# A nanobody against ComEA, residue by residue

The target is the competence protein ComEA from Psychrobacter, or possibly one domain of it.

Target sequence: MLSHPVLAAPCFDNAQSAYNYLLTQEAAQSQVRTQTSININRATEAQLVALDGVGSSKAQAIILYREMFGGFKSVDELTKVKGIGAKTVEKNRRRLSVQD

Starting nanobody: QVQLQESGGGLVQAGGSLRLSCAASGRYFHLFELGWYRQAPGKEREFVATISDDGSTYYADSVKGRFTISRDNAKNTVYLQMNSLKPEDTAVYYCAAGFPNNGEGPLDNPAVAHYWGQGTQVTVSS

The two are predicted to dock like this:
Amino acid sequence: MLSHPVLAAPCFDNAQSAYNYLLTQEAAQSQVRTQTSININRATEAQLVALDGVGSSKAQAIILYREMFGGFKSVDELTKVKGIGAKTVEKNRRRLSVQD
Amino acid sequence: QVQLQESGGGLVQAGGSLRLSCAASGRYFHLFELGWYRQAPGKEREFVATISDDGSTYYADSVKGRFTISRDNAKNTVYLQMNSLKPEDTAVYYCAAGFPNNGEGPLDNPAVAHYWGQGTQVTVSS
């Protein structure tokens, strides 16, 4: 089914066990990604302007959004910020995270 | 975390003018869409005018040509110049602010406003 199975992936006998396994795998992936990425929920304006297509005004809008709405739940929510479209998110996706 | 405070309301004769001000506290005023709403006794709150972060303006049909919204980002203030006032303009006027989103229209729907002022009374005598 998946083209890239995880070695030694366990078989699960209920949905809760499968869900917990997926959460653990996602946490490990986020840890590696955080070493090379900008966390949009914690980044300073200076860090945000390093993103392609993000100037000072857009960086300030990102900070305002997270203050008003309690943070971004995914990198794709950046598109809720005026002037940041899907193309801008895709240009920067490898460098973006919402958790450390 | 934004606080809005209206001023400039009062009693004026029909045909007269008033200028309302709304001072905002907090950071990033220049990013907000700002607007004015009004509520007459026994009626629902209604849209009057909005001004976007880029200076684009929108007006309710009932005030077009008579009212002008403007903003001064250096003073964190939005204004409503009201000319040729009519008794029908009598209301409490509220300042509102909202975050401008991609794909959402101007702040002409009260449900999208995130911050509201306390209101200022405008009474136009016949």
């Amino acid at each position: 089914m998946l083209s890239h199975p995880v070695l030694a992936a366990p078989c699960f006998d209920n949905a809760q066990s499968a869900y917990n396994y997926l959460l653990t795998q996602e946490a490990a992936q986020s840890q590696v990604r955080t070493q090379t990425s900008i966390n949009i929920n914690r980044a300073t304006e200076a860090q945000l302007v390093a993103l392609d297509g993000v100037g000072s005004s857009k960086a300030q809008a990102i900070i305002l959004y997270r203050e008003m709405f309690g943070g971004f739940k995914s990198v794709d929510e950046l598109t809720k910020v005026k002037g940041i479209g899907a193309k801008t998110v895709e240009k920067n996706r490898r460098r973006l995270s919402v958790q450390d | 975390q934004v606080q809005l405070q209206e001023s400039g309301g009062g009693l004026v004769q029909a045909g007269g003018s008033l200028r309302l001000s709304c001072a905002a506290s907090g950071r990033y005023f220049h990013l907000f869409e700002l607007g004015w709403y009004r509520q007459a006794p026994g009626k629902e709150r209604e849209f009057v005018a909005t001004i976007s972060d880029d200076g684009s303006t929108y007006y309710a049909d009932s005030v077009k040509g008579r009212f002008t919204i403007s903003r001064d980002n250096a003073k964190n203030t939005v204004y409503l110049q009201m000319n040729s006032l009519k008794p029908e303009d009598t209301a409490v006027y509220y300042c509102a602010a909202g975050f401008p989103n991609n794909g959402e229209g101007p702040l002409d729907n009260p449900a999208v406003a995130h911050y509201w002022g306390q209101g200022t009374q405008v009474t136009v005598s016949s």

The target's site pairs a helical face, including Gln60, Leu64, Met68 and Phe69, with a helix end and loop running from Thr79 to Ile84. The binder meets it mainly through its CDR1 and CDR3 loops. Numbering is sequential along each chain and follows no antibody scheme.

None of these nanobodies has been made or assayed, so all structures and binding effects are computed predictions. Each round makes one replacement in the running best, initially the starting nanobody.

## CDR3 and the target's loop

Q: Binder Asn102 hydrogen-bonds to the backbone of target Thr79, Val81, Gly83 and Ile84 and rests against Lys82. Will the target be bound less tightly after Asn102Glu?

A: Yes, less tightly by prediction, so Asn102 stays. Glutamate still touches target Lys82 but trades those bonds for a backbone-to-backbone bond with Lys80. Binder Phe99 also leaves target Phe69 and Val81 and meets Ala61. A carboxylate cannot donate hydrogen bonds as an amide does, which may matter in this starting design.

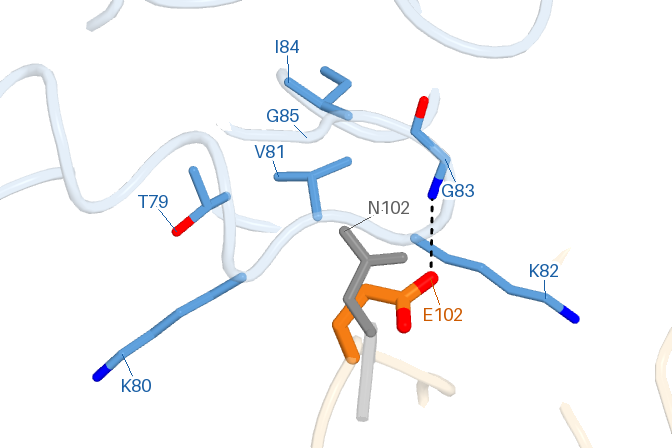
Asn102Glu beside target Thr79 to Gly85, with the old side chain gray, the new one orange and target residues blue. In every panel, a dashed line is a polar contact in that particular model; the description keeps to bonds found in a majority of the models.

Q: Binder Asn101 only grazes target Lys80. Is the Asn101Leu variant worth pursuing for binding?

A: Yes, it is predicted to bind better and becomes the running best. Leucine lies against target Tyr65 and Phe69, and covering these rings with a nonpolar side chain probably helps. Nearby, binder Phe99 exchanges target Val81 for Ala61, and binder Asn102 loses its bond to target Gly83.

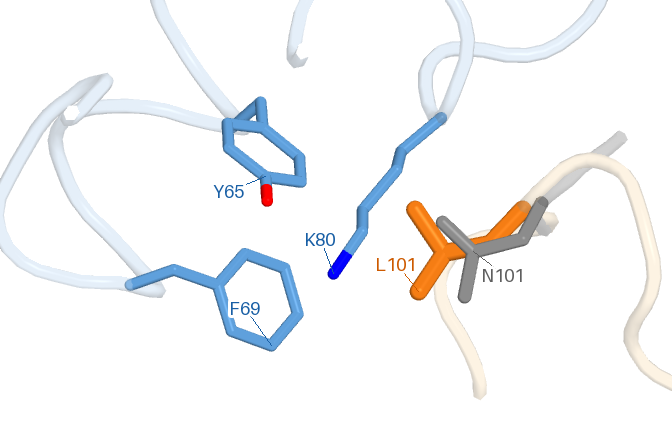
Asn101Leu with target Tyr65, Phe69 and Lys80.

Q: Binder Pro100 sits against target Lys82. Should Pro100Arg be avoided?

A: No, it boosts predicted binding and is carried forward. Arginine brings a positive charge near target Lys82, normally a liability, so its own contacts do not explain the gain. Binder Leu101 now reaches target Lys80, perhaps because the loop settles differently without proline.

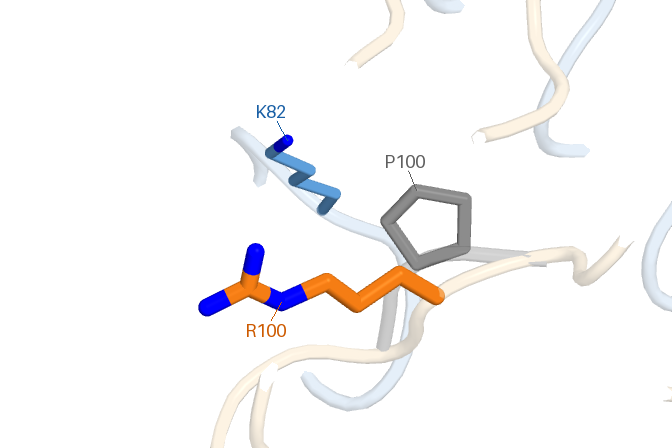
Pro100Arg with target Lys82.

Q: Binder Asn102 now bonds to the backbone of target Thr79, Lys80, Val81 and Ile84 and touches Lys80 and Lys82. Will the target be bound less tightly after Asn102Gln?

A: No, about equally tightly in the model, and Asn102 stays. Glutamine bonds to target Gly83 in place of Val81 and keeps the rest, suggesting that the longer amide does much the same job.

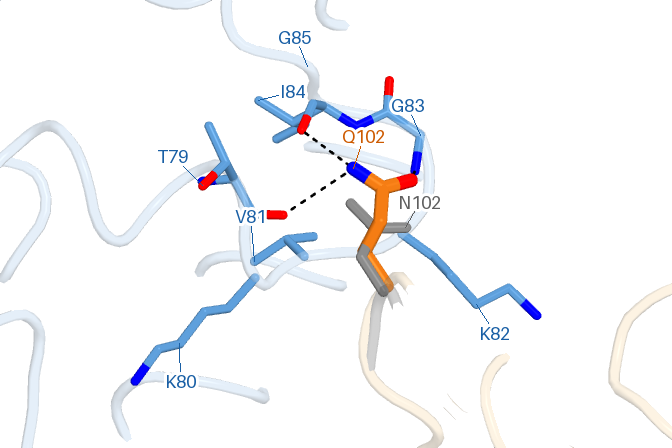
Asn102Gln with target Thr79 to Gly85.

## The helical face and its neighboring loop

Q: In CDR1, binder Tyr28 lies across target Gln60, Ile63 and Leu64. Is Tyr28Met worth pursuing for binding?

A: No, it is predicted to bind worse and is set aside. Methionine keeps target Ile63 and Leu64 but loses Gln60. A flexible chain probably covers this surface less fully than a flat ring.

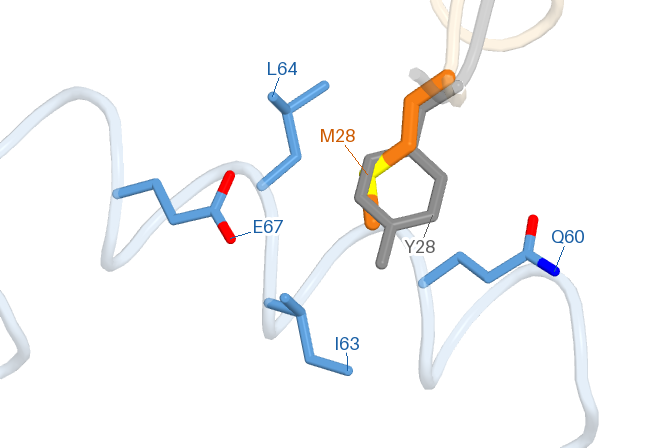
Tyr28Met with target Gln60, Ile63, Leu64 and Glu67.

Q: Binder Asn102 still bonds to the target loop's backbone, with Asn101Leu + Pro100Arg now beside it. Should Asn102Glu be avoided in this setting?

A: Not necessarily; it is predicted to be about neutral, and Asn102 stays. Glutamate loses the bonds to target Thr79, Val81 and Ile84 while keeping its contacts with Lys80 and Lys82, and binder Leu101 slips off target Lys80. The contacts do not explain why this now costs less, though the altered neighbors may make those bonds less important.

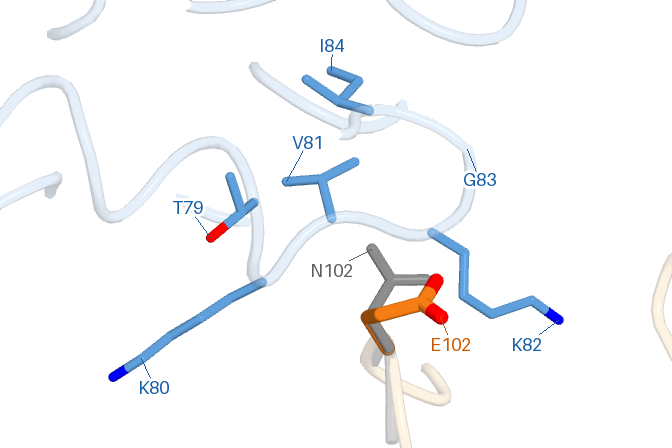
Asn102Glu with target Thr79 to Ile84.

Q: In CDR3, binder Phe99 nestles among target Ala61, Leu64, Tyr65, Met68 and Phe69. Will the target be bound less tightly after Phe99Leu?

A: No, modelled binding is about as tight, and Phe99 stays. Leucine reaches all of these except Ala61, while binder His114 regains contact with target Phe69. Nonpolar bulk seems to matter more here than aromaticity.

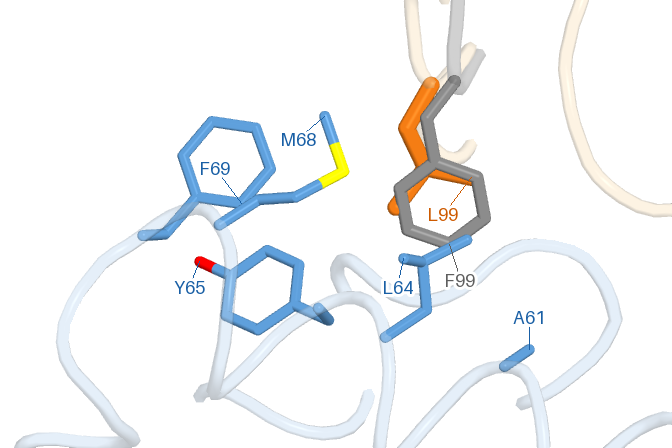
Phe99Leu with target Ala61, Leu64, Tyr65, Met68 and Phe69.

Q: The ring of binder Tyr28 covers target Gln60, Ile63 and Leu64. Is Tyr28Gly worth pursuing?

A: No, it is predicted to bind far worse and is dropped. Glycine makes no lasting contact with the target. It probably leaves the nonpolar patch exposed and may also loosen CDR1.

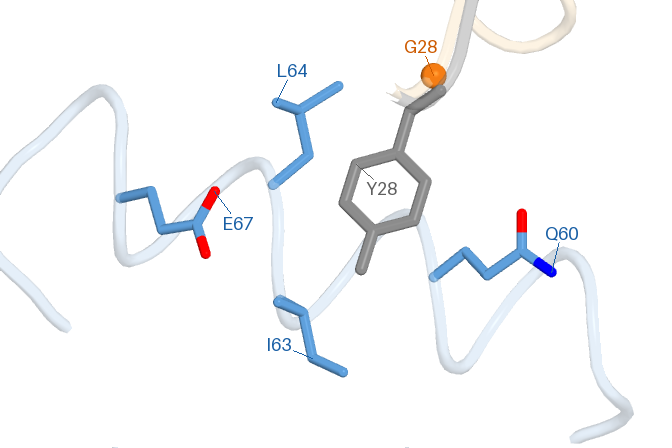
Tyr28Gly with target Gln60, Ile63, Leu64 and Glu67.

Q: Binder Leu31, also in CDR1, presses against target Gln60, Ala61 and Leu64. Should Leu31Thr be avoided?

A: Yes, predicted binding drops sharply, so Leu31 stays. Threonine only brushes those residues and target Ser57, and binder Leu101 loses target Lys80. The shorter, more polar side chain probably cannot fill leucine's space.

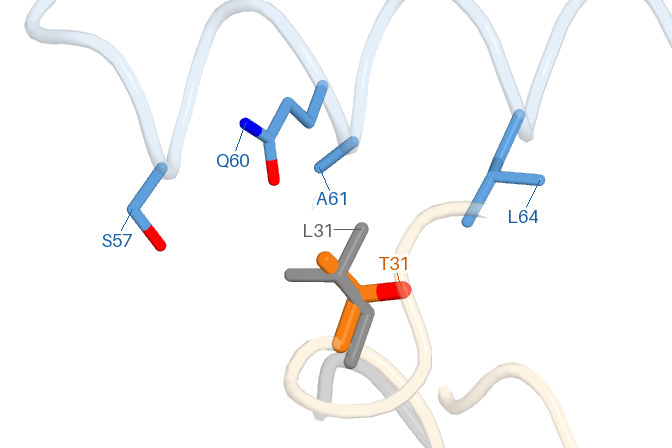
Leu31Thr with target Ser57, Gln60, Ala61 and Leu64.

Q: Late in CDR3, binder His114 leans on target Met68. Will the target be bound less tightly after His114Asn?

A: No, about equally tightly by prediction, and His114 stays. Asparagine also reaches target Met68, so a ring appears unnecessary for this contact.

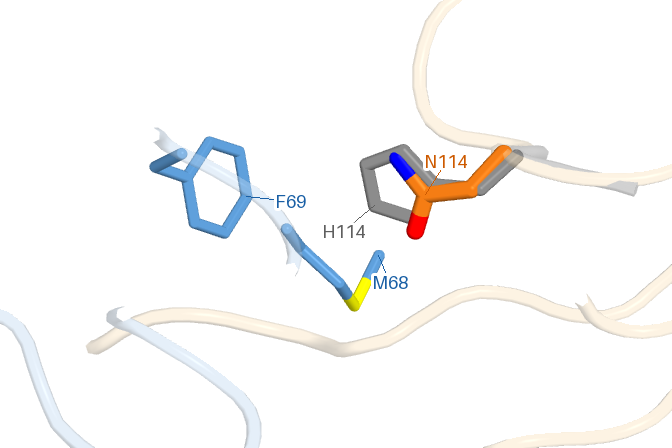
His114Asn with target Met68 and Phe69.

Q: Binder Leu31 fits against target Gln60, Ala61 and Leu64. Is the Leu31Val variant worth pursuing?

A: No, its computed binding is far worse, and it is discarded. Valine keeps target Gln60 and Ala61 but misses Leu64, and binder Phe32 loses target Met68. Valine and threonine are both short and branch close to the backbone, which suggests that this position needs leucine's reach and shape, beyond being nonpolar.

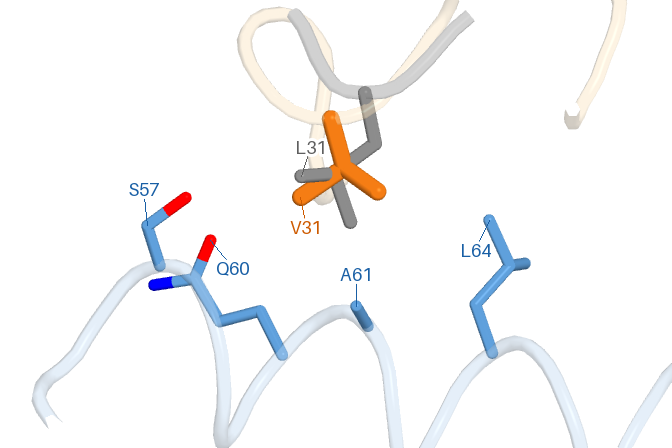
Leu31Val with target Ser57, Gln60, Ala61 and Leu64.

## In and around the CDR3 and CDR1 contacts

Q: Binder Val112, in CDR3, has no stable contact with the target. Should Val112Asp be avoided?

A: No, it boosts predicted binding and joins the running best. Aspartate makes no stable contact either, so the contacts leave this unexplained. An effect on loop shape or a distant attraction to the target's lysines is possible.

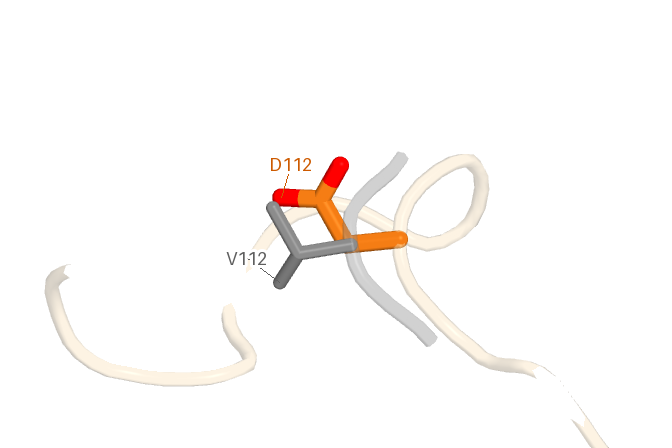
Val112Asp, with no target residue near enough to draw.

Q: Binder Tyr28 still rests on target Gln60, Ile63 and Leu64. Will the target be bound less tightly after Tyr28Phe?

A: No, predicted binding is about the same, and Tyr28 stays. Phenylalanine keeps the same partners. Taken with methionine and glycine, this suggests that the ring does the work and the hydroxyl adds little.

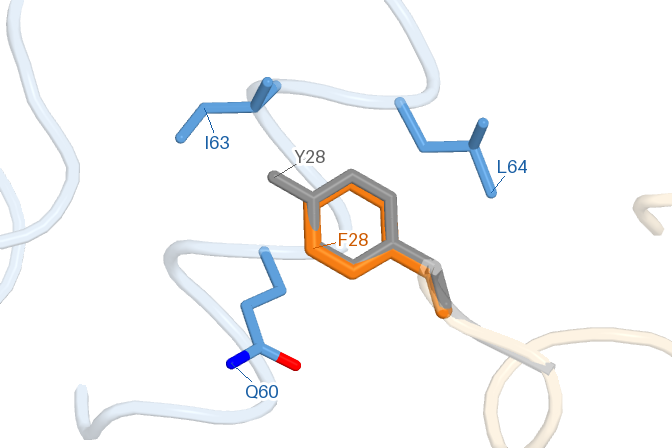
Tyr28Phe with target Gln60, Ile63 and Leu64.

Q: At the end of CDR3, binder Tyr115 lies against target Met68. Is Tyr115Lys worth pursuing for binding?

A: No, it is expected to bind worse, so Tyr115 stays. Lysine finds no lasting partner on the target. Methionine associates readily with aromatic rings, and a flexible, charged chain is probably a poor substitute.

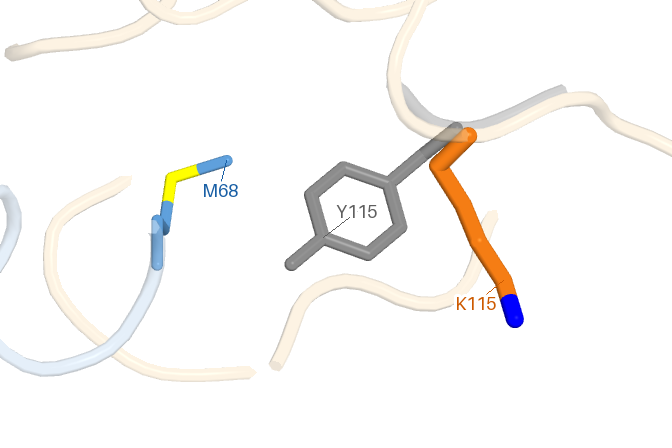
Tyr115Lys with target Met68.

Q: In the running best, binder Arg100 only skims target Lys82. Should Arg100His be avoided?

A: Yes, computed binding drops steeply, and Arg100 is kept. Histidine skims target Lys82 too, and binder Asn102 even regains its bond to target Gly83. The contacts do not account for so large a loss.

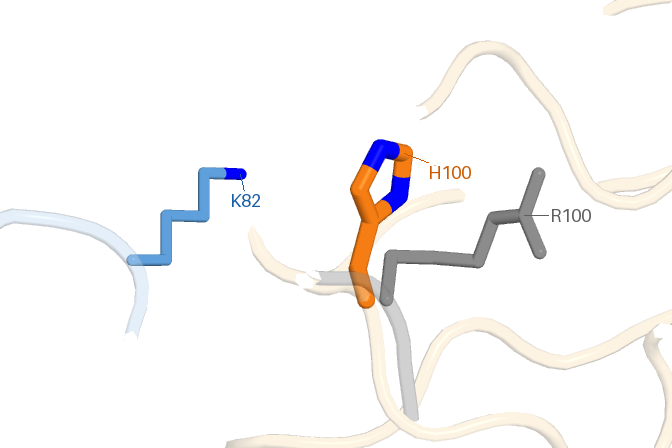
Arg100His with target Lys82.

Q: Binder His114 touches target Met68. Will the target be bound less tightly after His114Ala?

A: Yes, less tightly in the model, so His114 stays. Alanine hardly reaches target Met68, binder Tyr115 loses that residue too, and binder Arg100 comes near the like charge of target Lys82. Since asparagine is tolerated, the position probably needs enough bulk to reach the methionine and support the neighboring tyrosine.

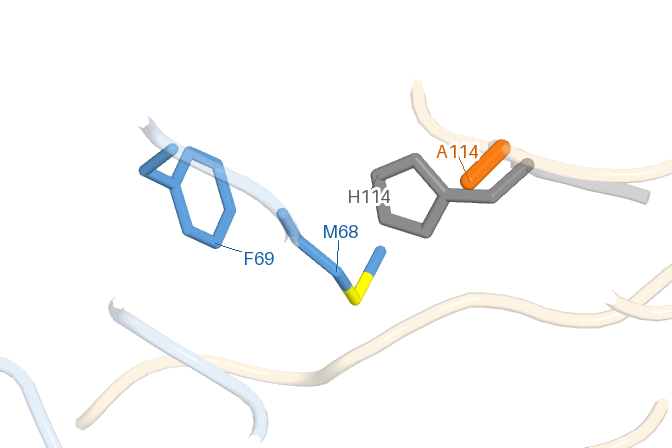
His114Ala with target Met68 and Phe69.

Q: Binder Leu101 contacts target Tyr65, Phe69 and Lys80. Is Leu101Ala worth pursuing?

A: No, it is predicted to bind worse, and Leu101 stays. Alanine only grazes target Tyr65, Lys80 and Lys82, while binder Asn102 loses its bonds to target Val81 and Ile84. Like the original asparagine, alanine seems to lack the nonpolar reach to cover the aromatic pair.

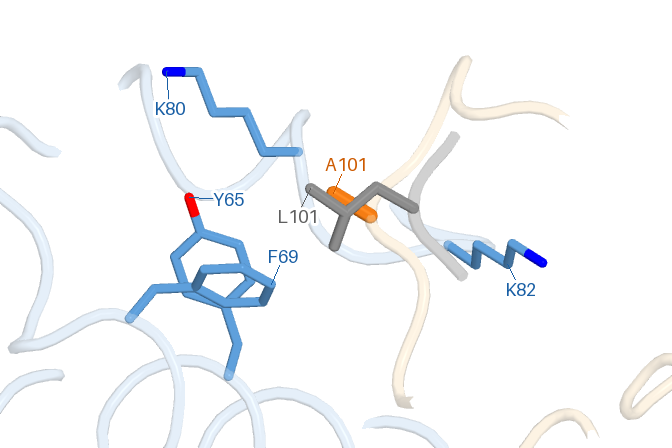
Leu101Ala with target Tyr65, Phe69, Lys80 and Lys82.

## The whole interface

The best design overall is Asn101Leu + Pro100Arg + Val112Asp. It is predicted to bind far better than the start, and its interface is modelled with confidence.

Final sequence: QVQLQESGGGLVQAGGSLRLSCAASGRYFHLFELGWYRQAPGKEREFVATISDDGSTYYADSVKGRFTISRDNAKNTVYLQMNSLKPEDTAVYYCAAGFRLNGEGPLDNPADAHYWGQGTQVTVSS

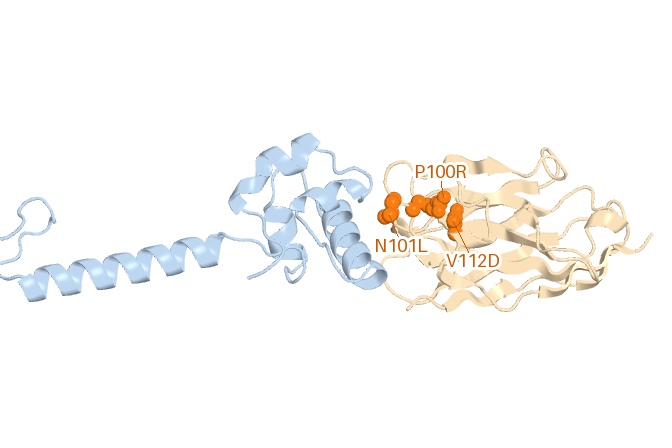
The final complex, with the target pale blue, the binder pale orange and the side chains of Asn101Leu + Pro100Arg + Val112Asp as orange spheres.

The predictions favor broad nonpolar cover of the target's helical face. On the binder, that means an aromatic ring at 28, leucine at 31 and 101, phenylalanine or leucine at 99, and, against target Met68, histidine or asparagine at 114 and tyrosine at 115. An amide at binder position 102 suits the target loop's backbone, although its advantage over glutamate depends on the surrounding sequence. Binder Arg100 and Asp112 are favored for reasons the contacts do not reveal.

The modelled interface also keeps salt bridges from binder Arg27 and Asp53 to target Glu67 and Lys82, respectively, a hydrogen bond from binder His30 to target Gln60, and binder Phe32 against target Leu64 and Met68. No round varies these binder positions.

The predictions argue against short side chains at binder positions 31, 101 and 114, loss of the ring at 28, lysine at 115 and histidine at 100.